# Antibody variants against a DUF1326 domain-containing protein

An aspartate, flanked by a leucine and an alanine, placed a negative charge within a largely nonpolar stretch of loop on the target, a DUF1326 domain-containing protein. Other loops and a few strand residues made up the rest of the site.

Target sequence: MLRFGQPAAAHDAPTGWSYPFACCANYDCQEVPDASIVEGARGYEIRKTGELIPMSDKRVRQSPDGKFHWCAHQAGLDAGMTICLFVPPRGF

Starting antibody Fv: VH: QVQLVQSGAEVKKPGSSVKVSCKASGGIFEHSTFSWVRQAPGQGLEYLGWISLVLDKIKYNEKFKGRVTITADKSTSTAYMELSSLRSEDTAVYYCARGIDTSSSSSNLLYWGQGTMVTVSS VL: DVVMTQSPLSLPVTLGQPASISCRSSQSLLNSYGDTALYWFQQRPGQSPRRLIYKVSNRDSGVPDRFSGSGSGTDFTLKISRVEAEDVGVYYCMQSFQDIPTFGQGTKLEIK

Structure prediction before any mutation:
Amino acid sequence: MLRFGQPAAAHDAPTGWSYPFACCANYDCQEVPDASIVEGARGYEIRKTGELIPMSDKRVRQSPDGKFHWCAHQAGLDAGMTICLFVPPRGF
Amino acid sequence: QVQLVQSGAEVKKPGSSVKVSCKASGGIFEHSTFSWVRQAPGQGLEYLGWISLVLDKIKYNEKFKGRVTITADKSTSTAYMELSSLRSEDTAVYYCARGIDTSSSSSNLLYWGQGTMVTVSS
Amino acid sequence: DVVMTQSPLSLPVTLGQPASISCRSSQSLLNSYGDTALYWFQQRPGQSPRRLIYKVSNRDSGVPDRFSGSGSGTDFTLKISRVEAEDVGVYYCMQSFQDIPTFGQGTKLEIK
């Protein structure tokens, strides 16, 4: 039974696919609104933190569900730093 | 340039409280984590706690639970630490330190204030 | 709580000679994402601490290349290849693996 307010299936996205262990070992992943991520010429900016992630950064991954998912450290001095960023596939 | 300027030295009596301020400039205040670390005379460094404005989280060292309050005020770009029920062993220099996120490296505890001497004596 | 143990606590060194400071943690600092949450700080006499090295081995901007960090798991080392007069001070390792970071006791480096 899942508890409200806890990420009981944090290894699974709300749309049913599983986040890779490398991204979500500590239940660090969540789906985020499109407005949370700003795509520009220099890469993706995490609006909440100001972190800029270049398009070629190994942390950038294609989202299998067409939504943005942000995996970030939740504790310690690295809190807020991106572990993985899942982005919608680009069109043709 | 990121700078942290702390409030001035304080002399306090046992049982009272002290509130130390840490005025931040540079960077985006809300993208920061502010840490409070103290150093008793001739001793090492001891962590009091931190506030993440990014995650809206506050964590306290259990040693100080109930005596430490950490806050931040966006309108003045200032972080605060208040220590209550002061004892003589709380005599120390109190530092604030700041981390801001970057794309290429951790900035945790990269920027430090000048320290605030708090002396607790009868 | 993770206990950080430094050795030696006092380190007299001749100018130009190498120095080595050990830091040992009571549990592994390697997280599930492959990062090791170990940091080194320098505190010169009368000054605030200064971060030298983050995540075991990464030198901060402006830190001379004579400083290097190494180690894994629970055992870590800060090395200074040739000690200079400006290196006098106290060196601290710190873990940030847990929510509340903890420091080692410090190693006082002096020129003999």

All structures and binding effects described here were computed, and experiments would be needed to confirm them. Each variant was built on and compared with the template, meaning the best design so far. Antibody residues are marked heavy or light and numbered sequentially along each chain; unmarked residues belong to the target.

Variant 1. With heavy T102N, heavy N108P and light D99R, the modelled interaction got weaker. The heavy changes lay in CDR-H3, where proline would restrict the backbone, and the light change reversed a charge in CDR-L3. Neither the start nor this variant could be placed reliably on the target, so contacts offered no explanation.

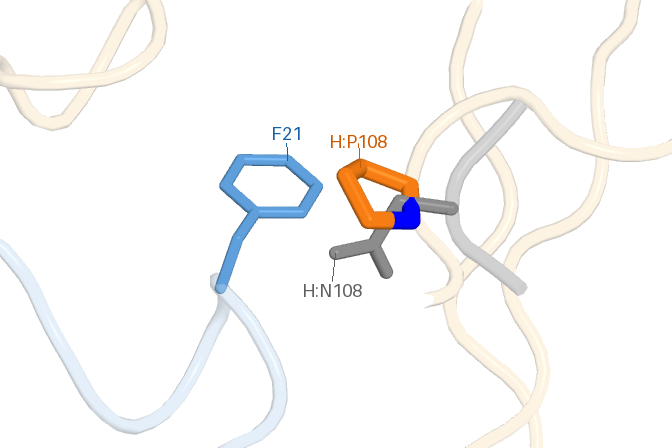
Heavy N108P is shown near target Phe21, with the old antibody laid onto the new pose, the old side chain gray, the new one orange and target residues blue. Here and below, any dashes link polar atoms that lie close in one sampled model; a bond that most other predictions lack is treated as absent in the text.

Variant 2. Heavy N108H and light Y33H weakened the modelled interaction. They put histidine into CDR-H3 and CDR-L1, but the binding arrangement remained too uncertain to interpret.

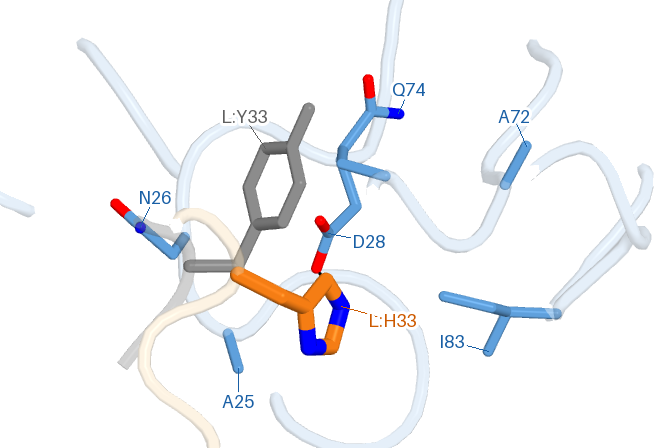
Light Y33H is shown with target Ala25, Asp28 and Ile83, the old antibody overlaid on the new pose.

Variant 3. Heavy H31R, heavy T102D and light Y33D together gave a weaker modelled interaction. Charged side chains entered CDR-H1, CDR-H3 and CDR-L1, with no dependable pose to show what they met.

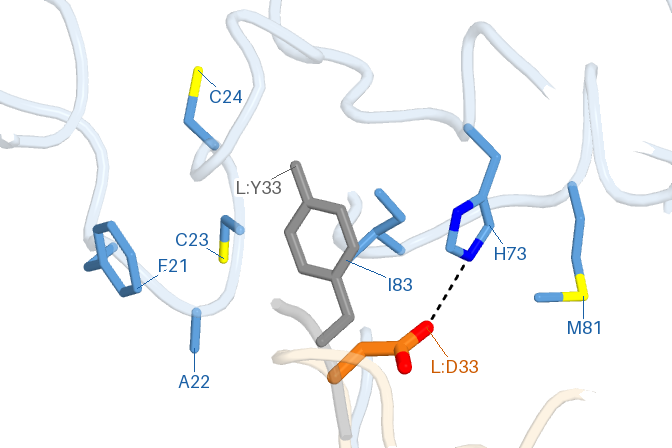
Light Y33D is shown among target Phe21, Cys23, His73 and Ile83.

Variant 4. After heavy S103G, heavy N108D and light Y33L, the modelled interaction was weaker. The antibody's placement was still unresolved, and the starting design remained the template.

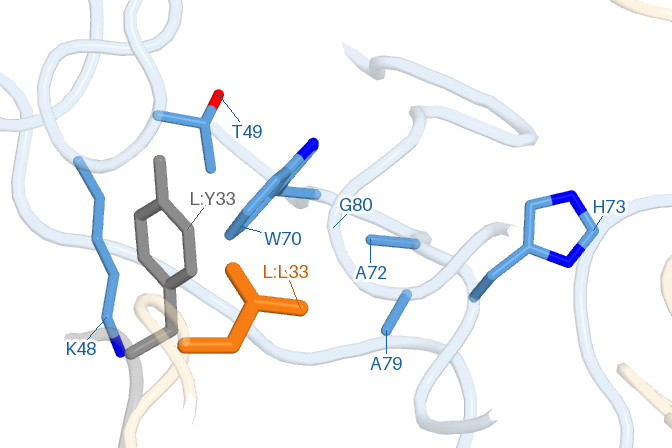
Light Y33L is shown with target Thr49, Trp70 and His73, the old antibody overlaid on the new pose.

Variant 5. Heavy D101F, heavy S103F and light N31R made the modelled interaction far stronger. A well-defined pose appeared. In CDR-H3, heavy Phe101 lay against Thr49, Glu51, Gly80 and Met81, while heavy Phe103 rested on Arg42 and Leu52. In CDR-L1, light Arg31 formed a salt bridge with Asp78, the loop aspartate. Replacing an acid near Glu51 with a ring, covering nonpolar surface and pairing opposite charges could all have helped, though their shares could not be separated. All three changes were carried forward.

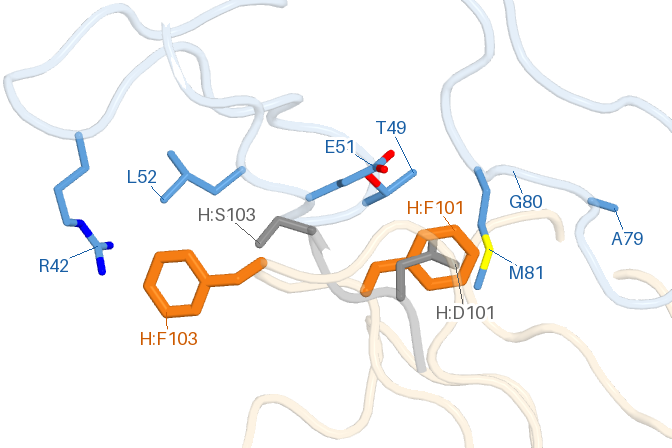
Heavy D101F and S103F are shown with target Arg42, Thr49, Glu51, Leu52 and Met81.

Variant 6. Heavy F101L, light D99Q and light P101L left the modelled interaction weaker. Heavy Leu101 kept Thr49, Gly80 and Met81 but no longer reached Glu51. Light Gln99 lay against Ala75, giving up the aspartate's hydrogen bond to the Gly76 backbone, and light Leu101 made fuller contact with Leu77. Heavy Asn108 also lost its hydrogen bond to Asp78. The added packing apparently did not repay the loss of the ring and these polar contacts.

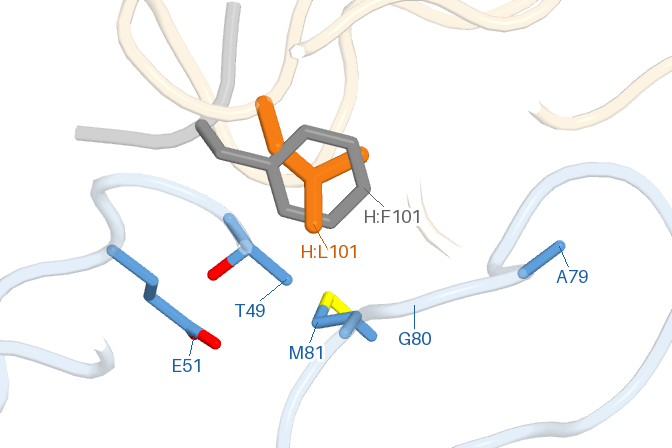
Heavy F101L is shown with target Thr49, Glu51, Gly80 and Met81.

Variant 7. Combining heavy V54K, light Y33F and light D99R weakened the modelled interaction. Light Phe33 still touched Ala25, His73 and Ile83, but lacked the hydroxyl that had bonded to Asp28. Light Arg99 only grazed Gly76, losing the hydrogen bond there. In CDR-H2, heavy Lys54 kept Thr49 and reached Lys48, possibly an unfavorable meeting of positive charges, while heavy His31 lost hold of Thr49. The missing hydrogen bonds were a plausible cause.

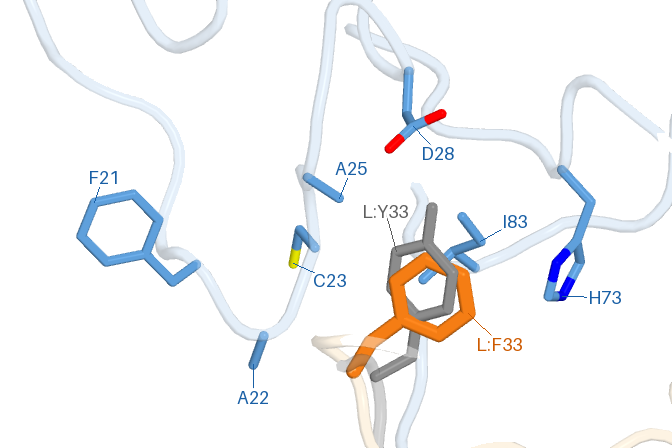
Light Y33F is shown with target Ala25, Asp28, His73 and Ile83.

Variant 8. With heavy L109E and light Y33V, the modelled interaction became far stronger. In CDR-H3, heavy Leu109 had only brushed Leu77, and the glutamate made no lasting target contact. Light Val33 sat against Ala22 and Ile83, giving up the tyrosine's contacts with Ala25, Asp28 and His73. Elsewhere, heavy His31 gained a hydrogen bond to the Arg47 backbone and contact with Lys48, heavy Trp50 traded Leu77 for Ala75, and heavy Phe101 left Thr49 and Gly80. Contacts at the changed positions did not explain so large a gain, which may have reflected a wider shift in fit. Both changes entered the template.

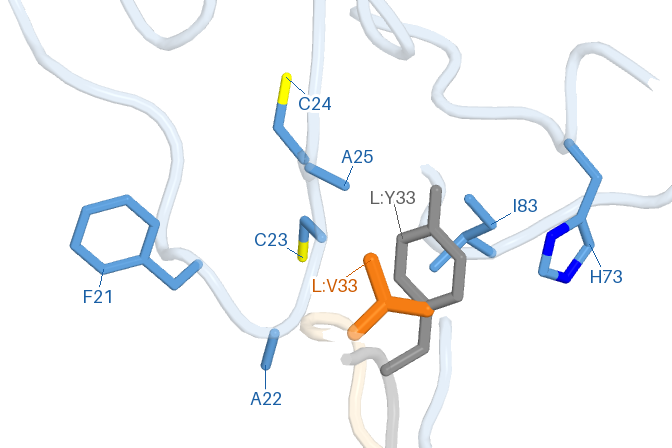
Light Y33V is shown with target Ala22, Ala25, His73 and Ile83.

Variant 9. Heavy S106M, light R31K and light S32F produced a weaker modelled interaction. Heavy Met106 added Pro54 to the serine's contact with Leu52, and light Phe32 settled against Phe21 and Ala25, which the serine had merely skimmed. Light Lys31, however, hydrogen-bonded to His73 in place of the salt bridge to Asp78. This suggested that positive charge alone might not substitute for arginine's reach and broad guanidinium group.

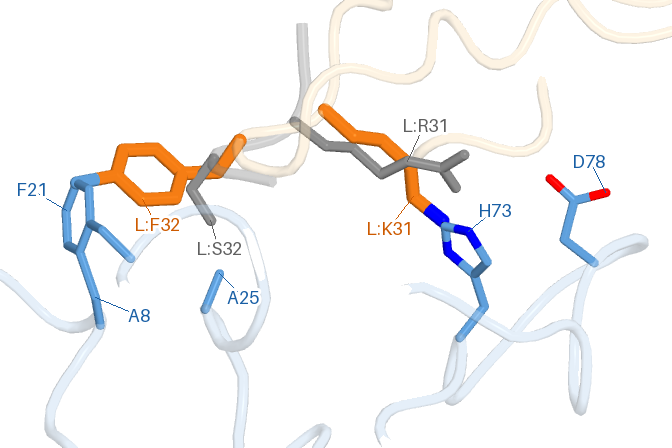
Light S32F and R31K are shown with target Phe21, Ala25, His73 and Asp78.

Variant 10. Heavy H31R and heavy S105G left the modelled interaction about the same. Heavy His31 had hydrogen-bonded to the backbones of Arg47, Lys48 and Thr49; the arginine kept the Arg47 bond and formed a salt bridge with Glu45. Heavy Gly105 lost the serine's main-chain bonds to Gly50 and Leu52, perhaps through greater flexibility. Gains and losses may have cancelled, and the template was kept.

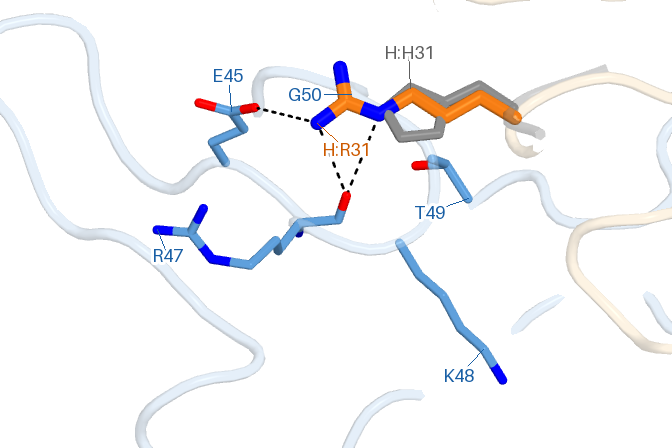
Heavy H31R is shown with target Glu45, Arg47, Lys48 and Thr49.

Variant 11. Heavy L55T and light R31Y made the modelled interaction far weaker. No reliable pose remained. In the template, heavy Leu55 of CDR-H2 had covered Gln74, Ala79 and Gly80, and light Arg31 had paired with Asp78. A smaller, polar threonine and an uncharged tyrosine probably loosened both chains' hold on the same target loop.

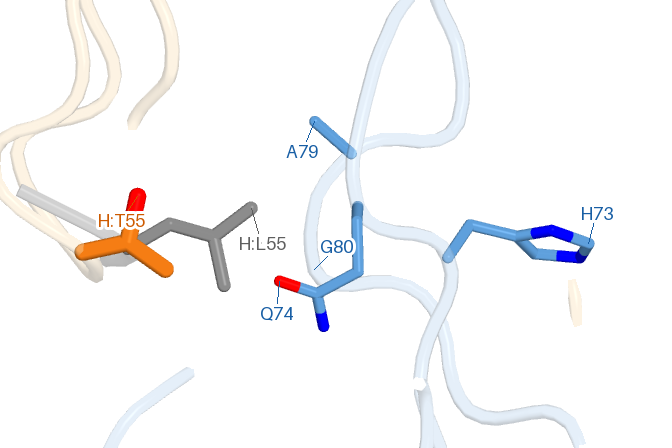
Heavy L55T is shown with target Gln74, Ala79 and Gly80, the variant laid onto the template's pose.

Variant 12. After heavy H31R, heavy S104T and light D99E, the modelled interaction was essentially unchanged. Heavy Arg31 again exchanged some backbone bonds for a salt bridge with Glu45. Heavy Thr104 lost the serine's hydrogen bonds to Arg42 and Glu45, while light Glu99 touched Ala75 as the aspartate had. Glu45 had in effect switched partners, which might explain the even result. None of the changes was kept.

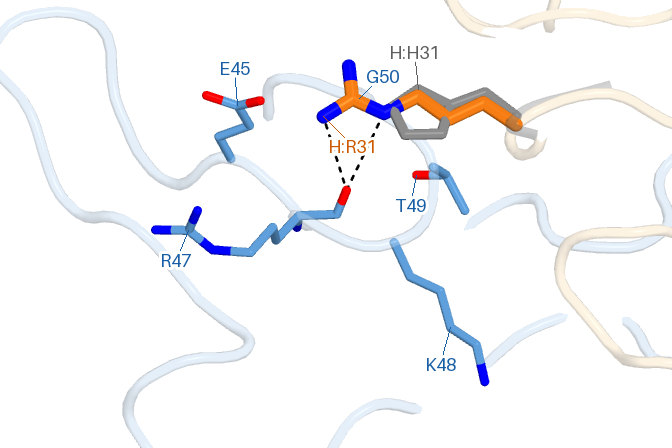
Heavy H31R is shown beside target Glu45, Arg47, Thr49 and Gly50.

Variant 13. With heavy F101P, heavy N108R and light V33D, the modelled interaction got weaker. Heavy Pro101 scarcely reached Gly50, Glu51 and Met81, where the ring had rested. Light Asp33 lost Ala22 and set a charge against nonpolar Ile83. Heavy Arg108 gained a hydrogen bond to the Ala79 backbone and contact with Met81, but poorer packing at the other two positions probably outweighed these.

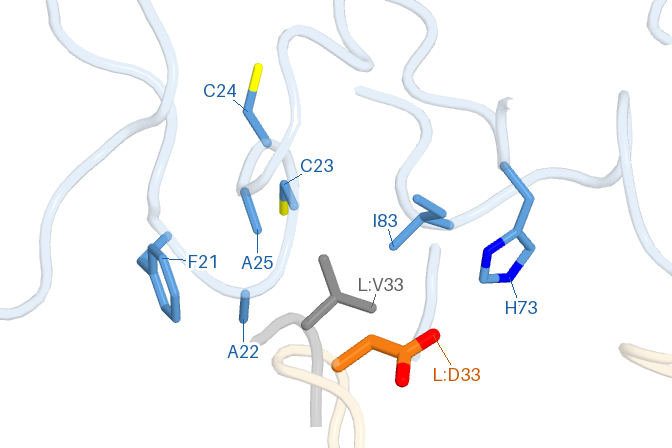
Light V33D is shown with target Ala22, Ala25, His73 and Ile83.

Variant 14. Heavy F101L, heavy S106F and light P101N weakened the modelled interaction. Heavy Leu101 kept Met81 but exchanged Gly50 and Glu51 for Thr49 and Gly80. Heavy Phe106 lost the serine's contact with Leu52 despite its greater size, and light Asn101 met Gly76 more loosely than the proline had. As in variant 6, leucine missed Glu51, consistent with a preference for the aromatic ring, although neither variant isolated that change.

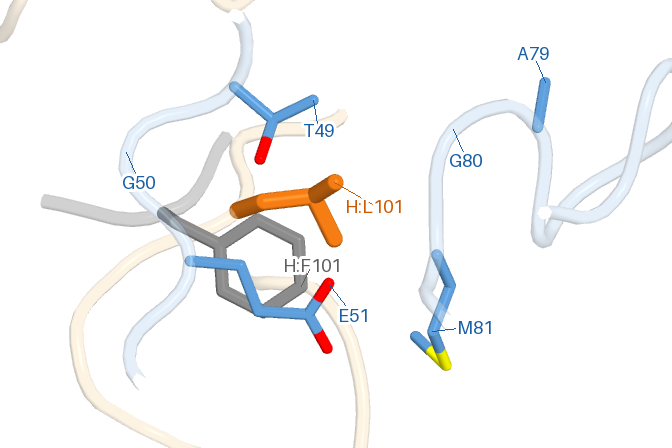
Heavy F101L is shown with target Thr49, Gly50, Glu51, Gly80 and Met81.

Variant 15. Heavy S105Y, light R31L and light D35N gave a far weaker modelled interaction. Heavy Tyr105 lay on Leu52 and Pro54 but lost the main-chain pairing with Gly50 and Leu52. Light Leu31 could not form the salt bridge to Asp78. Light Asn35 removed a negative charge near that aspartate, yet any relief seemed small beside the loss of both polar anchors.

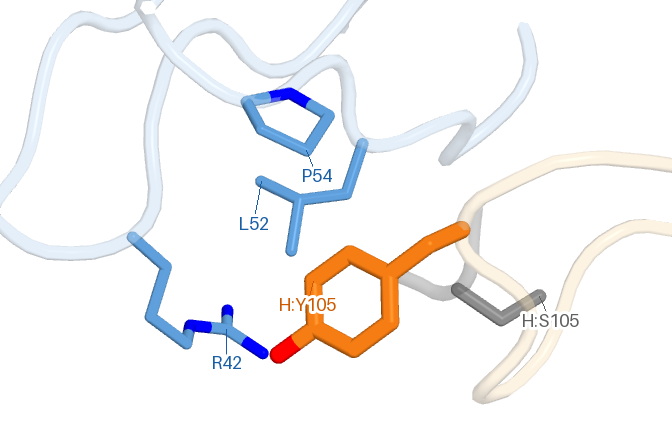
Heavy S105Y is shown with target Arg42, Leu52 and Pro54, the old antibody overlaid on the new pose.

Variant 16. Heavy T33L, heavy N108Y and light V33Y strengthened the modelled interaction. In CDR-H1, heavy Leu33 pressed against Leu77 and Ala79, where threonine had hardly reached Ala79. Heavy Tyr108 rested on Met81, replacing the asparagine's faint contact with Leu77. Light Tyr33 regained its hydrogen bond to Asp28 and spread across Ala22, Cys23, Ala25, His73 and Ile83. Light Asp99 also gained a main-chain bond with Gly76, and light Asp35 no longer lay close to Asp78. Fuller coverage of nonpolar surface was a likely reason, though no single change could be credited. All three were kept.

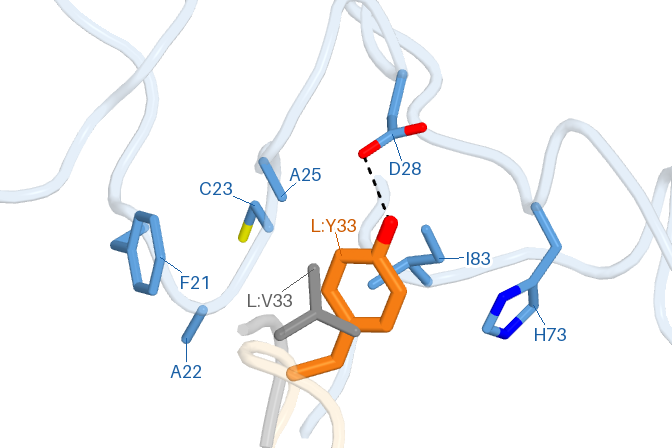
Light V33Y is shown with target Ala22, Cys23, Asp28, His73 and Ile83.

Variant 16 was the best design overall, with a confidently modelled interface and far stronger predicted binding than the start. It differed from the start by heavy T33L, D101F, S103F, N108Y and L109E, and by light N31R.

Final sequence: VH: QVQLVQSGAEVKKPGSSVKVSCKASGGIFEHSLFSWVRQAPGQGLEYLGWISLVLDKIKYNEKFKGRVTITADKSTSTAYMELSSLRSEDTAVYYCARGIFTFSSSSYELYWGQGTMVTVSS VL: DVVMTQSPLSLPVTLGQPASISCRSSQSLLRSYGDTALYWFQQRPGQSPRRLIYKVSNRDSGVPDRFSGSGSGTDFTLKISRVEAEDVGVYYCMQSFQDIPTFGQGTKLEIK

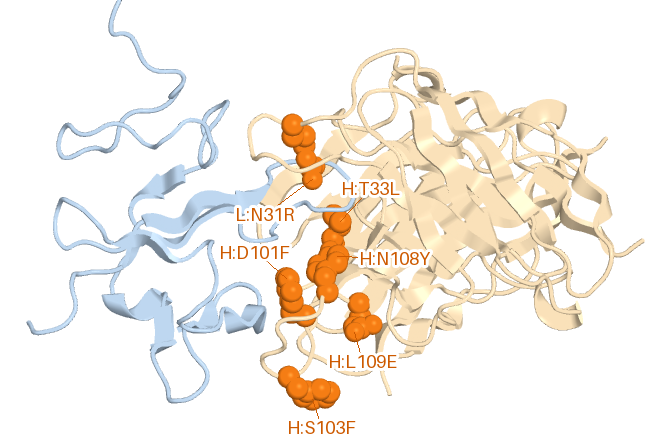
The whole final complex is shown with the target pale blue, the antibody pale orange and side chains that differ from the start as orange spheres.

Taken together, the predictions favored an antibody that surrounded the Asp78 loop. Arginine at light 31 supplied the salt bridge, supported by a hydrogen bond from light Tyr39. Nonpolar side chains covered the neighbors, with heavy Leu33, heavy Leu110 and light Met94 on Leu77, and heavy Leu55 on Ala79 and Gly80. Aromatic rings at heavy 101 and 108 lay on Met81.

Beyond that loop, the predictions favored serines at heavy 104 and 105, bonding to Arg42, Glu45 and the strand backbone at Gly50 and Leu52. Heavy 31 suited a hydrogen-bond donor, with histidine retained and arginine apparently tolerated. Tyrosine and valine at light 33 each appeared in an improved variant, so the Asp28 bond did not seem essential. Heavy Phe103 and Glu109 arrived with large predicted gains but made no steady final contacts, leaving their roles uncertain.

The predictions disfavored variants that replaced light Arg31 or heavy Phe101, put an acid at light 33, made heavy 55 small and polar, or made heavy 105 bulky. Because the changes always came in groups, the patterns that recurred, especially at light 31 and heavy 101, were the firmest guides.